Side-chain swaps in a nanobody against a Streptococcus equi YopX family protein

The target was a YopX family protein from Streptococcus equi.

Target sequence: MNKEFRVWDSLCKEMNLVEIINYEDSKIYPFCKEGFKRIMHFDEAVLMQLAYYDDNVVIYDKDILRDSNSGKLGVVVYSYKHCVWKVITQTKDELLFDWLDCDVVGNAYENPELLKGIW

Starting nanobody, numbered sequentially along the chain: EVQLVESGGGLVQPGGSLRLSCAASGYTFSFDTMGWYRQAPGKGREFVAAIFFGGSPVYADSVKGRFTISRDNSKNTVYLQMNSLRAEDTAVYYCAAQNWEYPEDNYWGQGTQVTVSS

The predicted pose of the binder on its target:
């Protein structure tokens, strides 16, 4: 299991853990303990990188965070322009490191309704 | 320069339908978010519906079950099918798009008028 990523299956609308990312066949093999899970072509998949973890929290790309102090919501994104993890809020973008006193309340793909407060 | 151009507004009777379209020009990449807002005279701008790239649509409670948003990523176009229209749906409807890597670059259309009246 590759814990550096999770993957959204855009066809089946399902979040999966990653076993293998195979660049030779352009496919993502989801982790599956039992039964079967659909092998995704890169065109059908949204890979989300692990942004931060410690003993208390695991944060992936496109996670929705609630700041423990203010209760404000923000969505985790990687800025390729600035080479840094950011949290996009309704009013401004902020650094992920400034948001580590937080709860992970969902993600953009499984909980799109939470994005109303961020738009 | 990126431009969003709305079309499909007009005058319609209560219970009627309209289909709005919004096409992006001057940009070849898909936006993270595309959606619709509306503003009635004397009121603030109100969220209507949005759809995230590869994600499921989200609706304001006031339009759920009556409006349907969809997007065609190959054309950088978002649609709003509005059914069972009511007088309170009368507003200027604005298309919006966002790329979250550049939050200062939120894009808005100039709006299209929807009027629901007998």
């Amino acid at each position: 299991m590759n814990k550096e990523f999770r993957v959204w299956d855009s066809l089946c609308k399902e979040m999966n853990l990653v076993e293998i990312i195979n660049y030779e066949d352009s496919k993502i093999y989801p982790f599956c303990k039992e039964g079967f899970k659909r092998i995704m072509h890169f065109d059908e998949a949204v890979l989300m990188q692990l942004a931060y973890y410690d003993d208390n929290v695991v944060i992936y790309d496109k996670d929705i965070l609630r700041d423990s102090n203010s209760g404000k919501l923000g969505v985790v994104v990687y800025s390729y322009k600035h080479c840094v993890w950011k949290v996009i809020t309704q009013t401004k973008d902020e650094l992920l490191f400034d948001w580590l006193d937080c709860d992970v309340v969902g993600n953009a793909y499984e909980n799109p309704e939470l994005l109303k407060g961020i738009w | 320069e990126v431009q969003l151009v709305e079309s499909g507004g007009g005058l319609v009777q209560p219970g009627g339908s309209l289909r709005l379209s919004c096409a992006a020009s001057g940009y070849t990449f898909s936006f993270d978010t595309m959606g619709w807002y509306r503003q009635a005279p004397g009121k603030g701008r109100e969220f209507v519906a949005a759809i995230f790239f590869g994600g499921s649509p989200v609706y304001a409670d006031s339009v759920k079950g009556r409006f349907t948003i969809s997007r065609d990523n190959s054309k950088n176009t978002v649609y709003l099918q509005m059914n069972s229209l009511r007088a309170e749906d009368t507003a200027v409807y604005y298309c919006a798009a966002q790329n979250w890597e550049y939050p200062e670059d939120n894009y808005w259309g100039q709006g299209t008028q929807v009027t629901v009246s007998s």

The structures and changes in binding described here were all predicted, and none was measured.

The first design combined F52->E and Y59->D in CDR2. F52 had rested against target K62, A108 and Y109, and Y59 had made a backbone hydrogen bond to target K116. The result was a large predicted loss, and the starting nanobody remained the incumbent, the best design so far and the parent of the next. No reliable binding pose emerged, possibly because a charged glutamate suited the largely nonpolar site at 52 poorly.

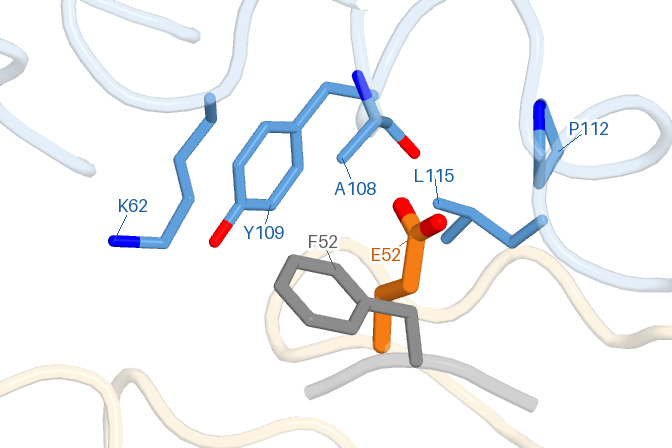
F52->E is shown with target K62, A108, Y109, P112 and L115, with the old side chain gray, the new one orange and target residues blue. In every panel, a dashed line is a polar contact in that particular model; the text follows the consensus of the predictions, so the two can differ.

The next design paired Y59->L with E101->N in CDR3, where the glutamate had lain against target Y80. It strongly outperformed the start in silico and became the incumbent. L59 held no steady contact, but N101 kept the packing and hydrogen-bonded to the backbone of target Y78 and, through its own backbone, to Y80. These bonds plausibly anchored the loop, although this design alone could not separate the swaps.

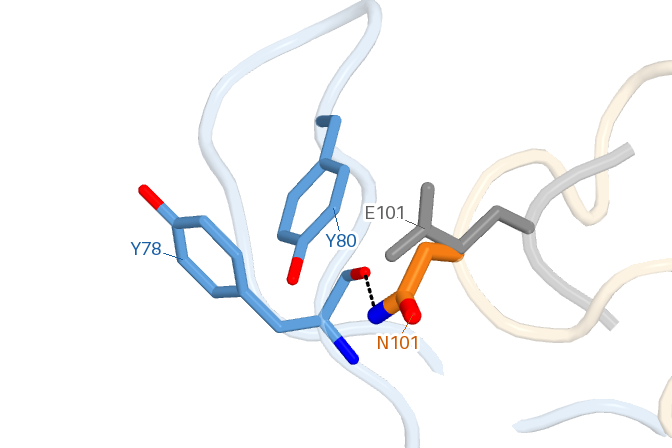
E101->N is shown with target Y78 and Y80.

Y102->D and E104->S followed in CDR3. Y102 had packed against target Y80 and K81, while E104 had touched K81, hydrogen-bonded to S79 and H82, and formed a salt bridge with K86, despite lying near the like-charged D93. The pair was computed to be highly unfavorable. The pose shifted and both new residues only grazed K81, suggesting that the shorter side chains could not maintain this network.

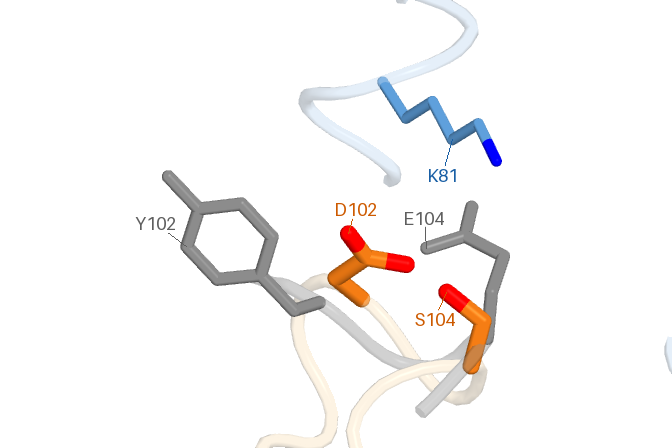
E104->S and Y102->D are shown with target K81, with the old binder laid onto the new pose.

Another design joined G35->D in CDR1 to F52->E. G35 had lightly touched target W119, and F52 had by then settled against target L115. The model rated it far less likely to bind and could not place it with confidence. Both swaps put a carboxylate beside hydrophobic surface, a likely cost.

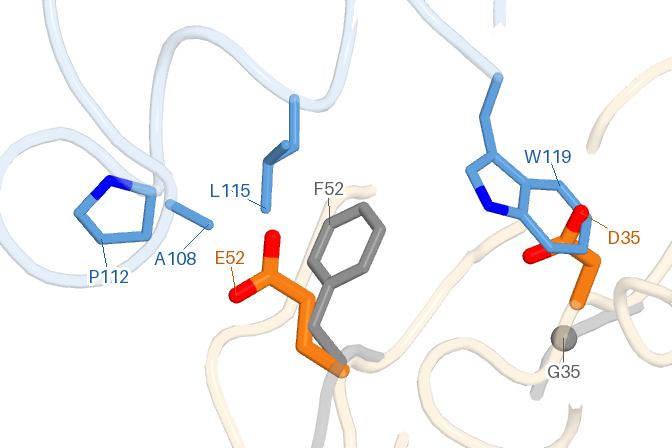
F52->E and G35->D are shown with target A108, P112, L115 and W119, with the variant laid onto the earlier design's pose.

W100->F was tested with E104->L. Binder W100 had occupied a mostly hydrophobic patch of target K62, V75, V77, I88, A108 and L115, and E104 had held its polar network. The combination was predicted to be severely damaging, with no dependable pose. A smaller ring may have underfilled the patch, and leucine could supply neither the hydrogen bonds nor the salt bridge of glutamate.

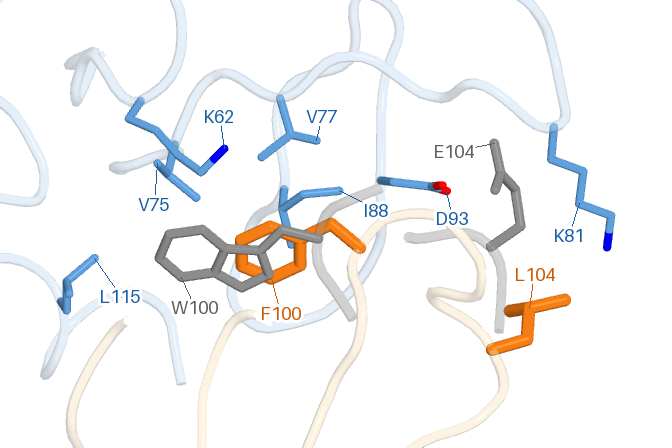
W100->F and E104->L are shown with target K62, V75, V77, K81, I88, D93 and L115.

W100->V was then combined with D105->N, changing the same tryptophan and an aspartate that had formed a salt bridge with target K81. A large predicted loss followed. V100 merely brushed target Y78, N105 had no lasting contact, and binder N101 lost its bond to Y78. Valine was probably too small for the patch, though the missing charge may also have mattered.

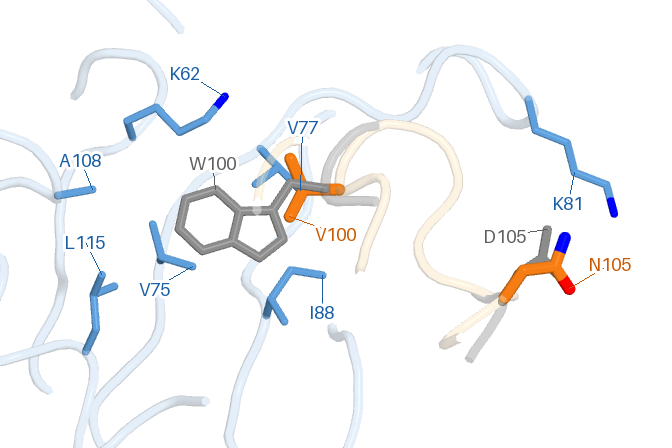
W100->V and D105->N are shown with target K62, V75, V77, K81, I88, A108 and L115.

The single swap T33->I changed a CDR1 residue that had leaned on target W119. It yielded a predicted gain and became the incumbent. I33 packed against the same ring, and nearby binder F52 and F53 regained contacts with target Y109. Replacing a hydroxyl with hydrocarbon likely gave the indole a better partner.

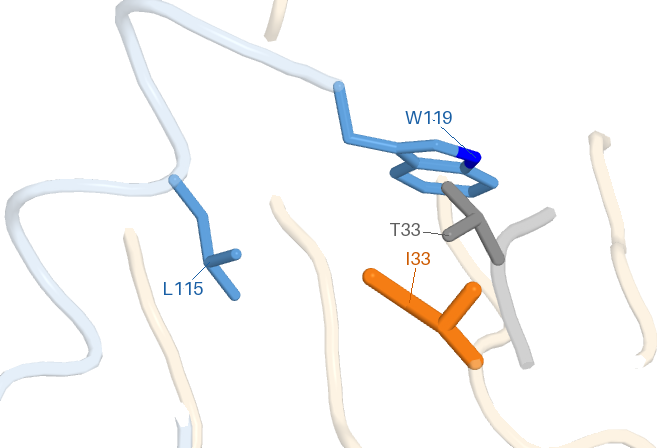
T33->I is shown with target L115 and W119.

In CDR3, A97->G and Y102->V replaced residues that had grazed target W119 and packed against target Y80, respectively. This design underperformed in silico. G97 still skimmed W119, but V102 made no stable contact. Lost aromatic packing or a more flexible loop could have accounted for the result.

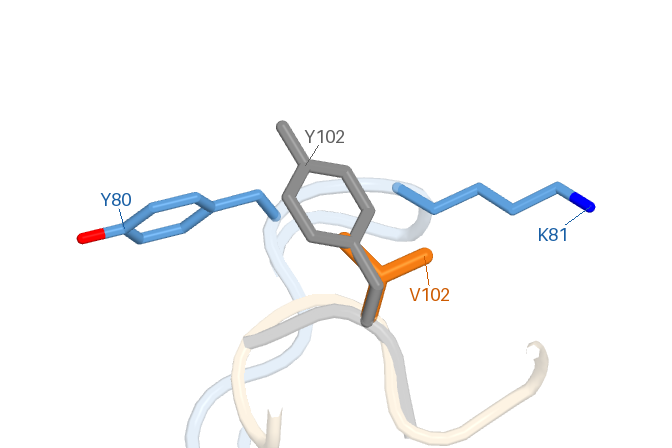
Y102->V is shown with target Y80 and K81.

L59->Y restored the starting residue where leucine, in the incumbent, had made a backbone hydrogen bond to target K116. Predicted binding was essentially unchanged, and leucine stayed. Tyrosine made the same bond, which presumably depended little on the side chain.

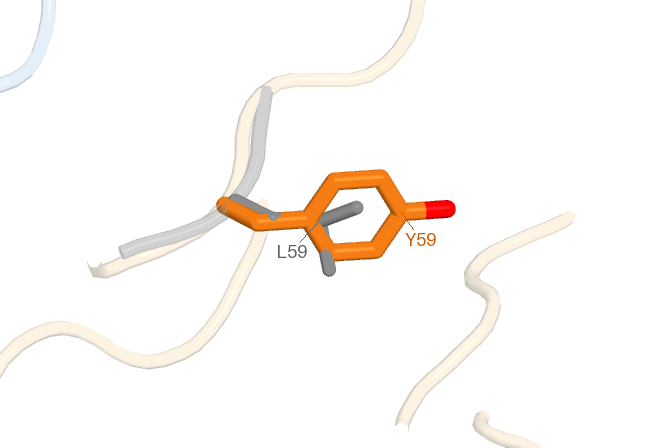
L59->Y is shown, with no target residue close enough to be drawn.

N101->E restored another starting residue, replacing the asparagine that had bonded to target Y78 and Y80. The swap was computed to be unfavorable. E101 kept the Y80 contacts but lost the bond to the Y78 backbone, probably because a carboxylate cannot donate a hydrogen bond as an amide can. Together, the two reversions pointed to N101 as the main source of the earlier predicted gain.

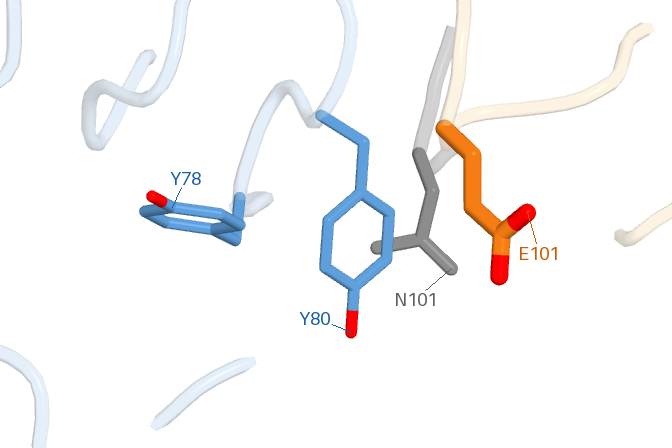
N101->E is shown with target Y78 and Y80.

G54->H and V58->L altered CDR2. G54 had made backbone hydrogen bonds to target W8 and K13, and V58 had packed against target P112, E113 and K116. By the model, this design was less likely to bind. H54 kept the W8 bond, reached S10 and V46 and bonded to the D43 backbone, but the K13 bond disappeared and L58 lost P112. Those losses may have outweighed the new contacts.

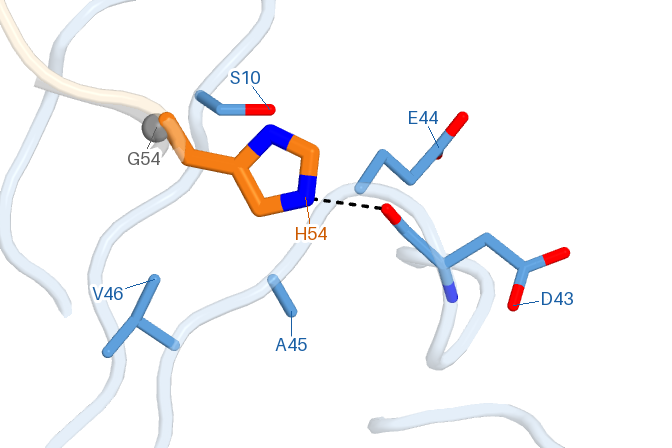
G54->H is shown with target S10, D43, E44, A45 and V46.

G54->S was paired with L59->R, at positions whose backbones had bonded to target W8 and K13 and to K116, respectively. The outcome was a predicted loss. S54 touched target Y109 but made neither of glycine's bonds, binder F52 and F53 lost their Y109 contacts, and R59 scarcely reached K116. The loop seemed to have been unsettled, perhaps also by placing arginine near a lysine.

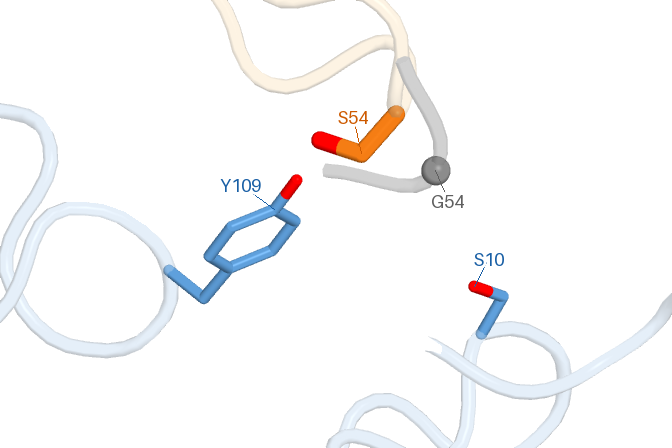
G54->S is shown with target S10 and Y109.

G54->Y and G55->S replaced adjacent glycines, which had both bonded to target K13, with G54 also bonding to W8. The pair was predicted to be tolerated, without displacing the incumbent. Y54 retained the W8 bond and packed against target S10 and V46, and S55 bonded to the A108 backbone. These additions apparently offset the lost backbone bonds to K13, Y109 and K116.

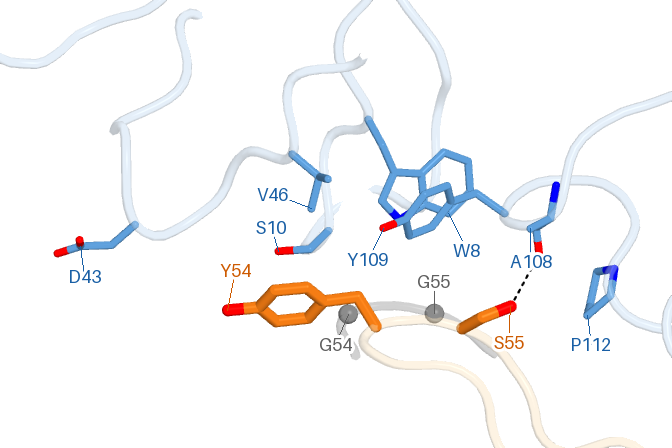
G54->Y and G55->S are shown with target W8, S10, D43, V46, A108, Y109 and P112.

D32->K reversed the charge of a CDR1 residue that had made only slight contact with target K62. It fell far below the incumbent in silico, and no credible pose was found. Repulsion between the lysines was a plausible cause.

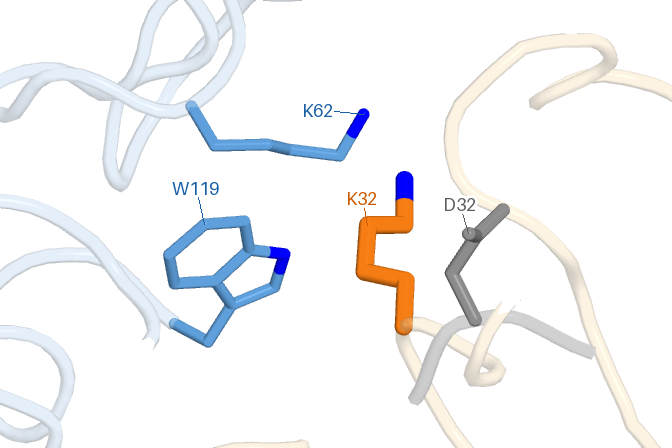
D32->K is shown with target K62 and W119.

F52->L and G54->L were introduced together. F52 had packed against target A108, Y109 and L115, and G54 had bonded to W8 and K13. The pair was predicted to be advantageous and became the incumbent. L52 preserved the packing, while L54 kept the W8 bond and spread across target S10, E44, A45 and V46. That added surface may have helped, but neither swap was tested alone.

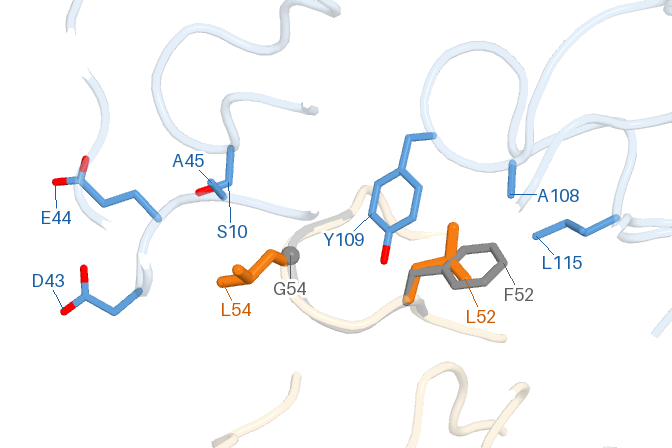
G54->L and F52->L are shown with target S10, D43, E44, A45, A108, Y109 and L115.

D32->S and L59->I changed residues that had only skimmed target K62 and K116, respectively. The computed effect was neutral, and the incumbent stood. S32 had no persistent contact, and I59 made a backbone bond to K116. Position 32 thus appeared not to require a negative charge, although lysine there had been unfavorable in the model.

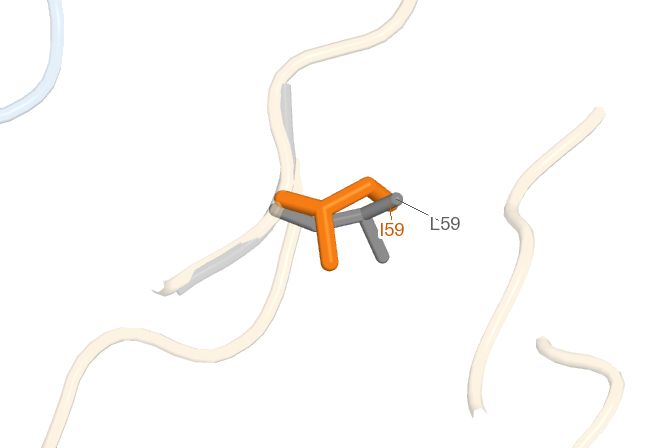
L59->I is shown, with no target residue close enough to be drawn.

The best design carried T33->I, F52->L, G54->L, Y59->L and E101->N. It had a confidently modelled interface and showed a large predicted gain over the start.

Final sequence: EVQLVESGGGLVQPGGSLRLSCAASGYTFSFDIMGWYRQAPGKGREFVAAILFLGSPVLADSVKGRFTISRDNSKNTVYLQMNSLRAEDTAVYYCAAQNWNYPEDNYWGQGTQVTVSS

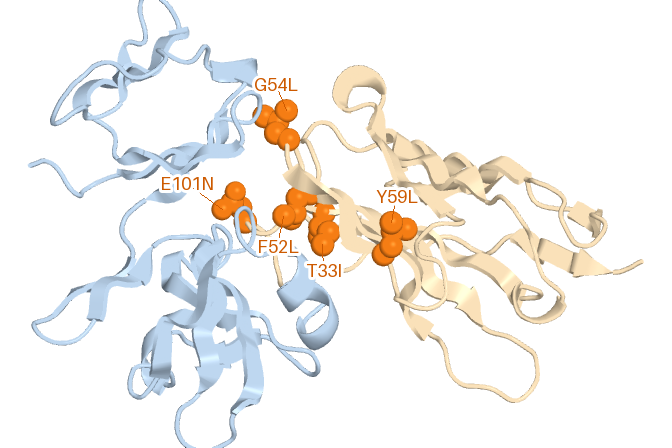
The whole final complex is shown with the target pale blue, the binder pale orange and the side chains that differ from the start as orange spheres.

Against this target, the predictions favored hydrophobic packing supported by well-placed hydrogen bonds. In CDR3, they favored W100 on the patch around target V75, V77, I88 and L115, an amide at 101 for the Y78 backbone, an aromatic at 102 against Y80, and glutamate at 104 for S79, H82 and K86. Target W119 was best served by isoleucine at binder 33, alongside Y37, A50, A96 and Q98. In CDR2, the preferred combination was a hydrophobic residue at 52 against target A108, Y109 and L115, leucine at 54 reaching toward V46, and valine at 58 against P112. Position 59 accepted leucine, tyrosine or isoleucine. The model disfavored lysine at 32 and glutamate at 101, as well as paired swaps that put acids at 35 or 52, shrank W100 or Y102, or removed the charge at 104.